# A ranked series of minibinder mutants against the protease Prp

The target was Prp, a ribosomal processing cysteine protease from Selenomonadales. The sequence used may be one domain of the protein.

Target sequence: MISVEIFTNADGMIIGYRVKGHSGTAEHGHDIVCAGVSALTQSALLGIMEYLHRTVIYDIASGNLEMRFSEPPDDCTEAILRTMYMGLAEIEKISPKDIQIQEVKG

The site was mostly helical. It ran along target residues D31 to Y51 and I80 to I94, with a strand from V56 to I60 at one edge. The binder had 89 residues, arranged as an N-terminal loop and three helices.

Starting binder: EVNKGSMSVEELIEKLAADIAKFAAMLKELRAKREKKKDSDDEEEKKEIEKQLRFAEKLVEKLKAAHGPFAKRGGKAARVFRDFFAAVQ

Co-folded model of the target and the binder:
Amino acid sequence: MISVEIFTNADGMIIGYRVKGHSGTAEHGHDIVCAGVSALTQSALLGIMEYLHRTVIYDIASGNLEMRFSEPPDDCTEAILRTMYMGLAEIEKISPKDIQIQEVKG
Amino acid sequence: EVNKGSMSVEELIEKLAADIAKFAAMLKELRAKREKKKDSDDEEEKKEIEKQLRFAEKLVEKLKAAHGPFAKRGGKAARVFRDFFAAVQ
């Protein structure tokens, strides 16, 4: 089970996210879901840092990924992260036993 | 200006490159498997293959929407996306 937490501010904009449960299970069908989540969440972080050059605090260790902005979000960061969220939601819809997404205020 | 983490940006680029190359290989394998199994009478297997293909194709669509313009720029990170989009074509 992959757990995704999406952190939002009072305006509903994404200010960070956390992904847990990327343990390398060789179960049939889990590999493609894990690869998809990795692609979406790591590419979003890379886009924020290398394309938009926004300041973040992030931690990637032992199959976990967490990111938080150290400056206010904006329309460009929201576009990247909302698109990431939409992709994760499609994964959850197709494979609800493999991924759970929660939105967390603050 | 603080981009702090347990993994450097360079390490993140390499990790992403490895993960999306693995994803691209899995997508190619699924496409081949669908063709190989199209006349099979195992309906549950065919249904699972189509489910995974629908997921993988949607993911490619989302990655192209989010990072397509970035892939046209220079640099190591942009090249990762460019190589991926070529591989899944």

Nothing was measured at the bench: all structures and effects on binding were computed. Each mutant carried one swap in the binder and was compared with the reference, the best design up to that point. A swap was carried forward only if its mutant became the reference.

## 1. F to H at position 81

Binder F81, in helix 3, rested against target S43. In simulations of the complex, the histidine mutant was predicted to bind less favorably than the reference, here the starting design.

The mutant could not be placed reliably on the target, so its contacts were uncertain. The more polar ring may have been a poor substitute for phenylalanine's hydrophobic packing.

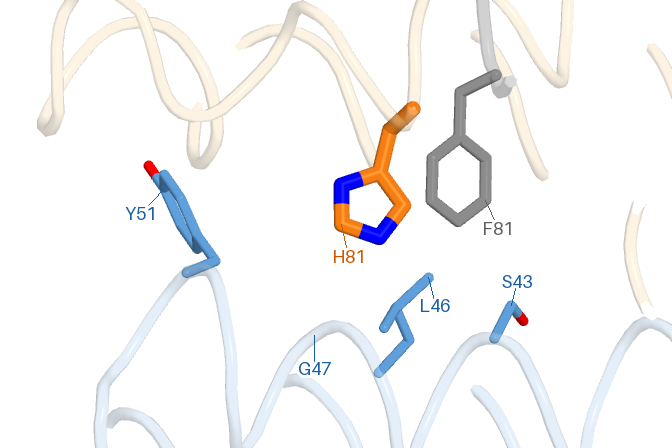
F to H at position 81, with the mutant laid onto the reference pose, the old side chain in gray, the new one in orange, and target S43, L46, G47 and Y51 in blue. The close-ups each come from a single predicted structure, whose polar contacts are dashed; the discussion ignores those that don't recur across predictions.

## 2. L to V at position 59

Binder L59, in helix 2, lay against target G36 and L40. The swap to valine appeared to improve predicted binding greatly, and this mutant became the reference.

V59 kept those contacts and added target I91. Binder K62 gained target T83 and M86, while binder K51 traded a hydrogen bond to the target I94 backbone for contact with S95. The shorter side chain probably let helix 2 settle more snugly against the target.

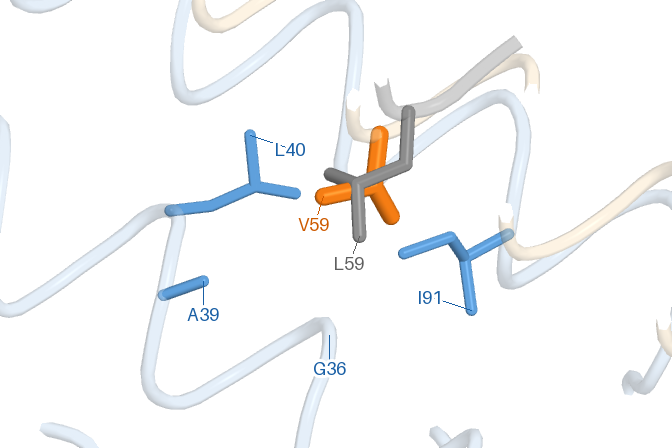
L to V at position 59, with target G36, A39, L40 and I91.

## 3. P to F at position 69

Binder P69, late in helix 2, only grazed target Y51. The computed result for phenylalanine was a large regression from the reference.

F69 found no lasting partner on the target, and binder F81 lost a contact with target L46. Proline may have set a local helix shape that the bulky ring disturbed, although the contacts alone did not explain so large a loss.

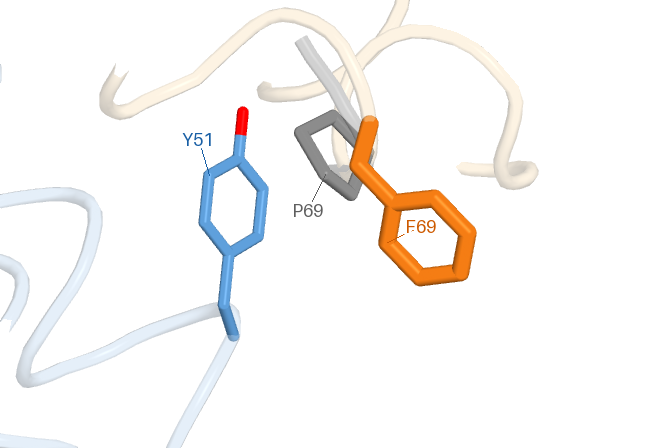
P to F at position 69, with target Y51.

## 4. E to S at position 1

Binder E1, at the tip of the N-terminal loop, brushed target I57. Compared with the reference, the serine mutant showed a gain in predicted affinity. It became the reference, carrying both S1 and V59.

S1 made only faint contact with target T55, and binder K51 lost target S95. Removing a negative charge may have helped, but the contacts offered no clear reason.

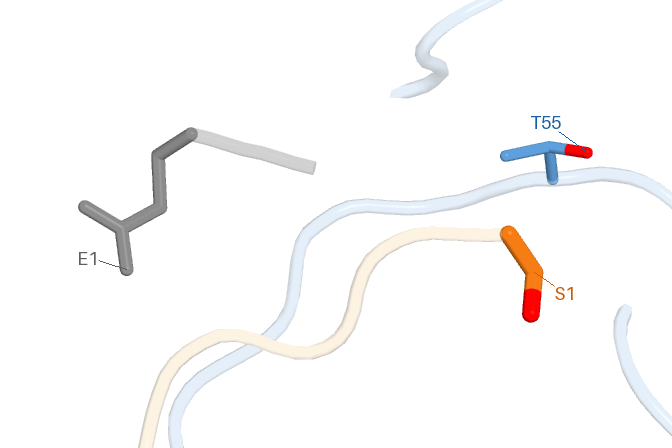
E to S at position 1, with the earlier binder laid onto the new pose near target T55.

## 5. Q to H at position 52

Binder Q52, in helix 2, leaned on target I32. When the histidine mutant was evaluated, the swap neither helped nor hurt modelled binding.

H52 touched target G29 as well as I32. Elsewhere, binder F55 lost target I94, and binder H67 lost its hydrogen bond to target S43. The gain and losses may have offset one another.

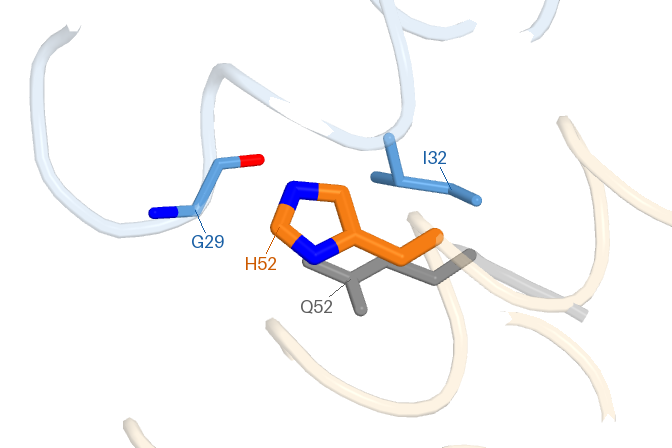
Q to H at position 52, with target G29 and I32.

## 6. F to I at position 55

Binder F55, in helix 2, sat in a hydrophobic patch formed by target I32, V33, G36, I91 and I94. With isoleucine, engagement with the target was predicted to intensify. This mutant became the reference, adding I55 to S1 and V59.

I55 kept target I32, I91 and I94 but gave up V33 and G36. Binder M26, K51 and Q52 gained target A35, S95 and G29, respectively, while binder F81 lost target L46. As at position 59, a smaller branched side chain seemed to let its neighbors approach the target.

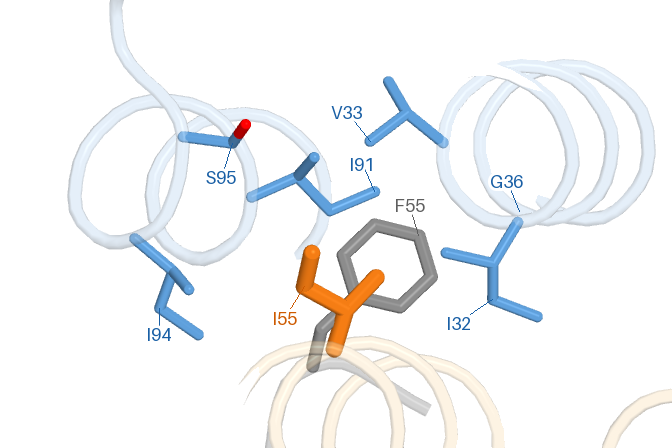
F to I at position 55, with target I32, V33, G36, I91, I94 and S95.

## 7. L to N at position 16

Binder L16, in helix 1, contacted target Q42, S43 and L46. In the simulated complex, the asparagine mutant was predicted to bind about as favorably as the reference.

N16 stayed against target Q42 and L46 and formed a hydrogen bond to S43. Target L46 lost binder I13 but regained binder F81. This partly polar surface apparently did not require a hydrophobic partner at position 16.

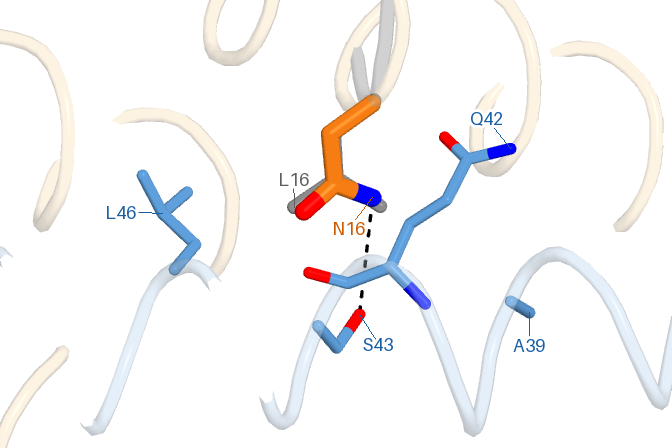
L to N at position 16, with target A39, Q42, S43 and L46.

## 8. A to D at position 66

Binder A66, in helix 2, sat against target T83. The swap to aspartate appeared to impair predicted binding.

D66 only skimmed target Y51 and T83. Binder K58 gained a salt bridge with target E90, but binder L16, I55 and V59 lost target L46, I32 and I91, respectively. The larger, charged side chain probably shifted the binder at the expense of hydrophobic packing.

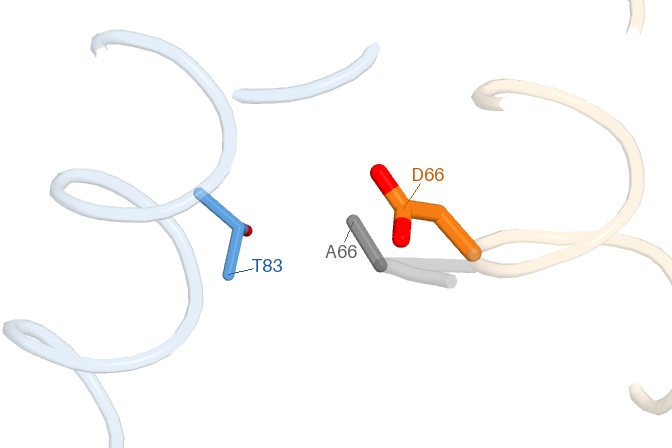
A to D at position 66, with target T83.

## 9. K to N at position 58

Binder K58, in helix 2, lay alongside target E90. For asparagine, the computed result was essentially no change from the reference.

N58 kept that contact and added a hydrogen bond to the backbone of target G87, while binder V59 lost target I91. A positive charge at position 58 seemed dispensable despite the nearby glutamate.

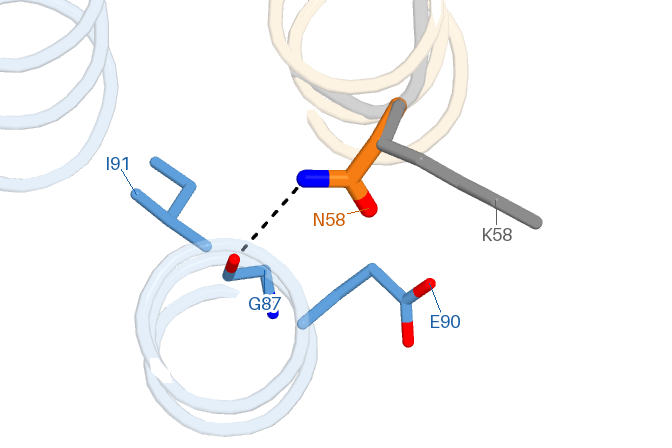
K to N at position 58, with target G87, E90 and I91.

## 10. K to I at position 4

Binder K4, in the N-terminal loop, made backbone-to-backbone hydrogen bonds with target V56 and Y58. Relative to the reference, the isoleucine mutant showed no appreciable change in predicted affinity.

I4 kept the bond to target Y58, lost the one to V56 and rested against I57. Because the original contacts ran through the backbone, the lysine side chain probably contributed little.

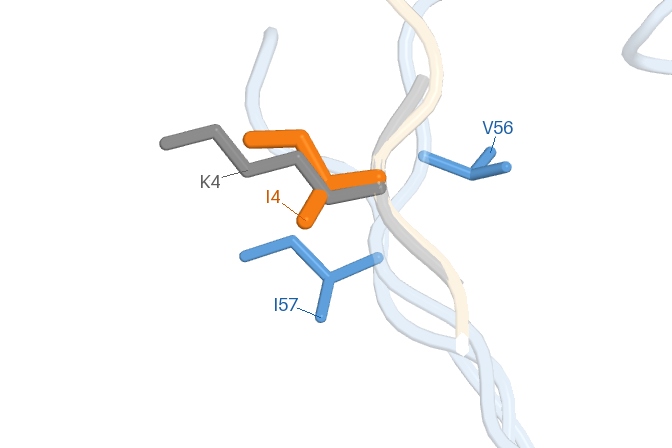
K to I at position 4, with target V56 and I57.

## 11. A to L at position 66

In the reference, the small side chain of binder A66 still met target T83. Leucine was evaluated in its place and hurt modelled binding.

L66 reached target I80 as well as T83, and binder H67 gained hydrogen bonds to target Y51 and the S43 backbone. However, binder F70 and A77 both lost target E50. Since charged and hydrophobic replacements both ranked lower, added bulk was the likeliest shared problem.

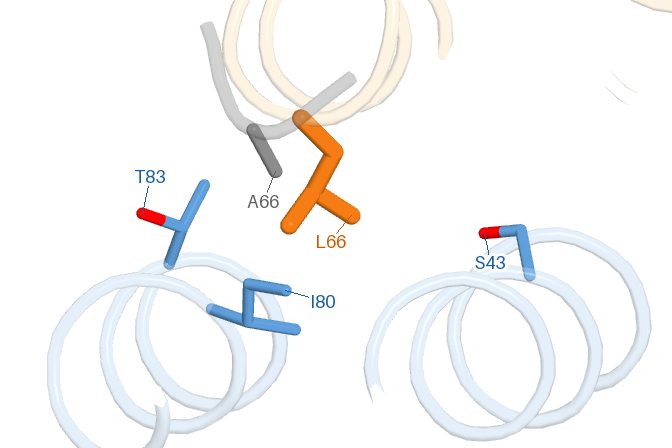
A to L at position 66, with target S43, I80 and T83.

## 12. K to M at position 4

The backbone of binder K4 paired with the target strand at V56 and Y58. With methionine, engagement with the target was predicted to remain steady.

M4 touched target I57 but lost that pairing. Binder N3 lost target M49 and V56, and binder S6 lost its backbone bond to target Y58. New contacts from binder L12 and F81 to target I60 and L46 may have compensated, or the pairing may have mattered little.

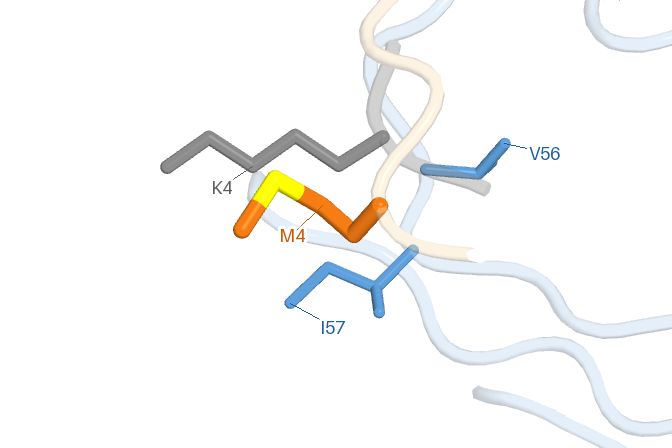
K to M at position 4, with target V56 and I57.

## 13. R to E at position 54

Binder R54, in helix 2, rested on target I94. In simulations, the glutamate mutant was predicted to bind about as well as the reference.

E54 kept the same contact, and no others changed. Either side chain could presumably offer its aliphatic portion to the isoleucine, whatever the charge at its tip.

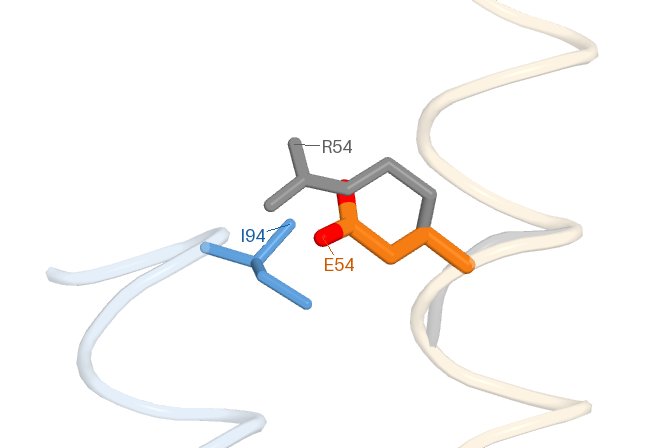
R to E at position 54, with target I94.

## 14. V to R at position 9

Binder V9, early in helix 1, touched target E50. The swap to arginine appeared to have no real effect on predicted binding.

R9 lay against target M49 and E50, formed a salt bridge with E50 and made a backbone hydrogen bond to Y58. Meanwhile, binder N3 and K4 lost their bonds to target V56, and N3 left target M49. The arginine seemed to replace the loop's contacts without adding to their effect.

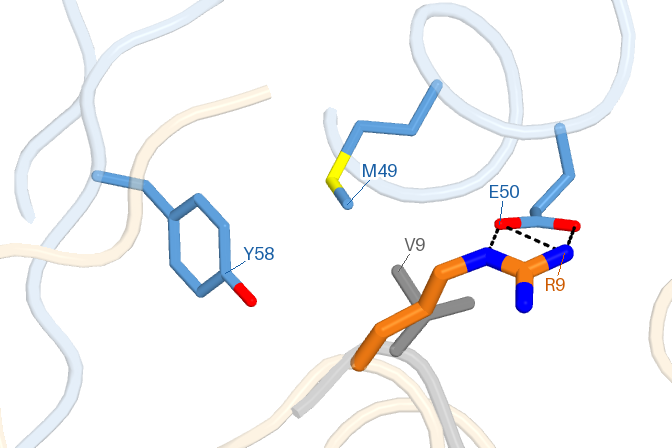
V to R at position 9, with target M49, E50 and Y58.

## 15. K to Y at position 62

Binder K62, in helix 2, stretched across target T83, M86 and G87. The computed result for tyrosine was level with the reference.

Y62 covered the same residues and also reached target E90. The lysine's long chain had probably already supplied the useful packing on this surface.

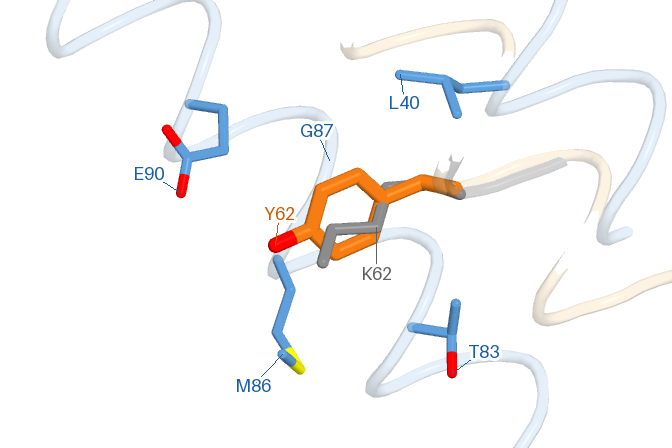
K to Y at position 62, with target L40, T83, M86, G87 and E90.

## 16. L to T at position 16

Binder L16 again started against target Q42, S43 and L46. Compared with the reference, the threonine mutant showed about the same predicted affinity.

T16 kept target Q42 and L46 but not S43. As with asparagine, target L46 exchanged binder I13 for F81. Together, these mutants suggested that leucine's hydrophobic bulk was not essential here.

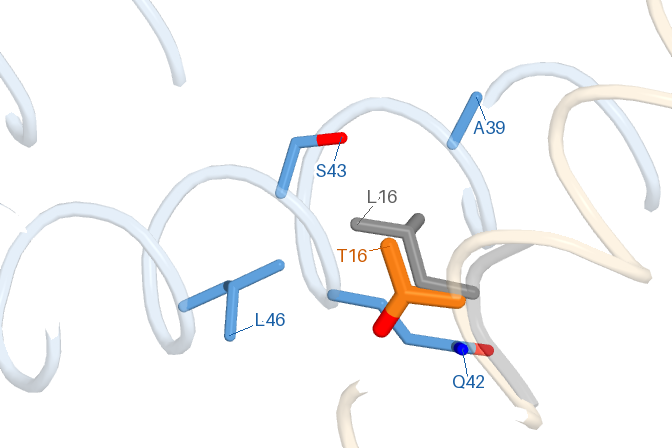
L to T at position 16, with target A39, Q42, S43 and L46.

## 17. Q to K at position 52

In this reference, binder Q52 touched both target G29 and I32. On evaluation, lysine neither helped nor hurt computed binding.

K52 retained only target I32. Contact with target G29 therefore looked minor, since neither gaining it with histidine nor losing it with lysine moved the ranking.

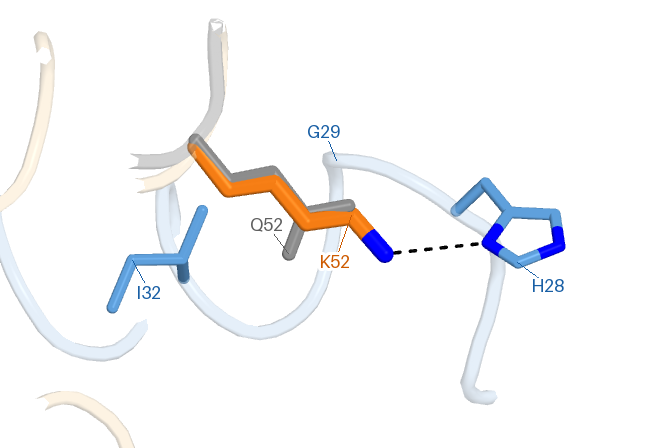
Q to K at position 52, with target H28, G29 and I32.

## 18. K to A at position 4

Binder K4 held target V56 and Y58 through main-chain hydrogen bonds. The alanine mutant's modelled engagement with the target held steady.

A4 kept only the bond to target Y58. Alongside the isoleucine and methionine mutants, this suggested that side-chain identity mattered little at this position.

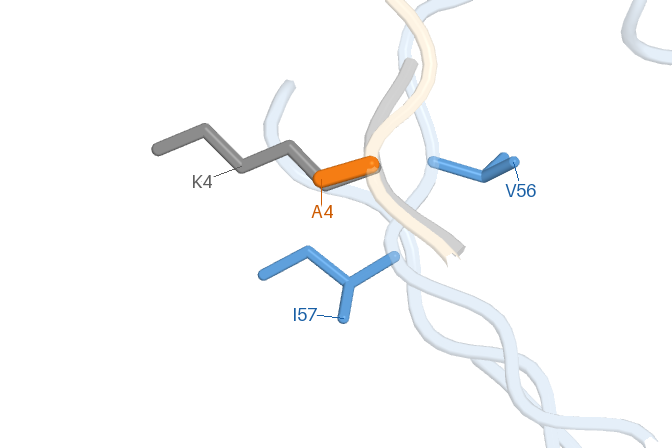
K to A at position 4, with target V56 and I57.

## 19. N to S at position 3

Binder N3, in the N-terminal loop, touched target M49 and hydrogen-bonded to the V56 backbone. In the simulated complex, the serine mutant was predicted to bind about as favorably as the reference.

S3 left target M49, lay against V56 and bonded to the backbones of target R54 and V56. Either small polar side chain seemed able to serve this stretch of target backbone.

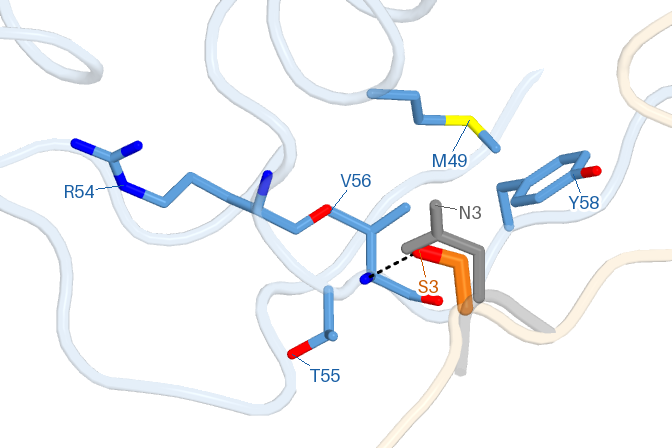
N to S at position 3, with target M49, R54, T55, V56 and Y58.

## The top-ranked design

Mutant 6 was the best of the series, with predicted binding far better than that of the start. It combined E to S at position 1, F to I at position 55 and L to V at position 59, and its interface was predicted with confidence.

Final binder: SVNKGSMSVEELIEKLAADIAKFAAMLKELRAKREKKKDSDDEEEKKEIEKQLRIAEKVVEKLKAAHGPFAKRGGKAARVFRDFFAAVQ

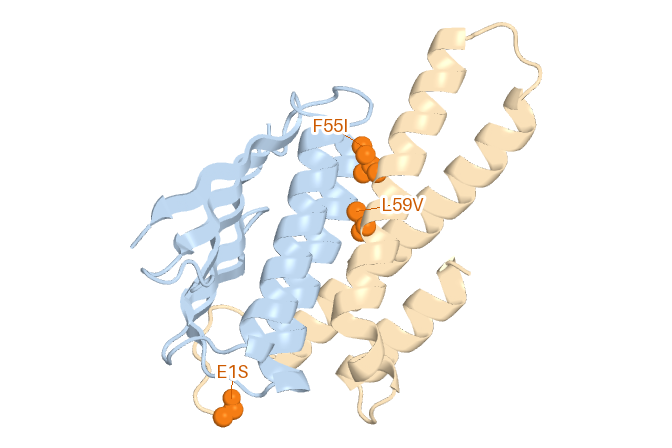
The whole final complex, with the target in pale blue, the binder in pale orange and the side chains that differ from the start as orange spheres.

## What this target wants from a binder

The predictions favored compact, branched hydrophobic side chains at the center of binder helix 2. V59, against target G36, L40 and I91, gave the largest gain, and I55, against target I32, I91 and I94, added to it. They also favored keeping a small alanine at binder position 66 opposite target T83, proline at 69 and phenylalanine at 81. Serine ranked above glutamate at position 1, for unclear reasons.

Helix 1 supplied further modelled contacts: binder L12 and I13 met target L46, binder F23 and M26 covered target I32 and A35, and binder D19 hydrogen-bonded to target Q42. Binder S6 and M7 held the target strand. These positions were not varied, so their preferences remained untested.

Binder positions 3, 4, 9, 16, 52, 54, 58 and 62 tolerated the swaps tried, and new hydrogen bonds or a salt bridge there brought no predicted gain. The predictions disfavored the bulkier original residues at 55 and 59, larger side chains at 66, phenylalanine at 69 and histidine at 81. Overall, they favored a close hydrophobic fit against the target's helices over added bulk or extra polar contacts.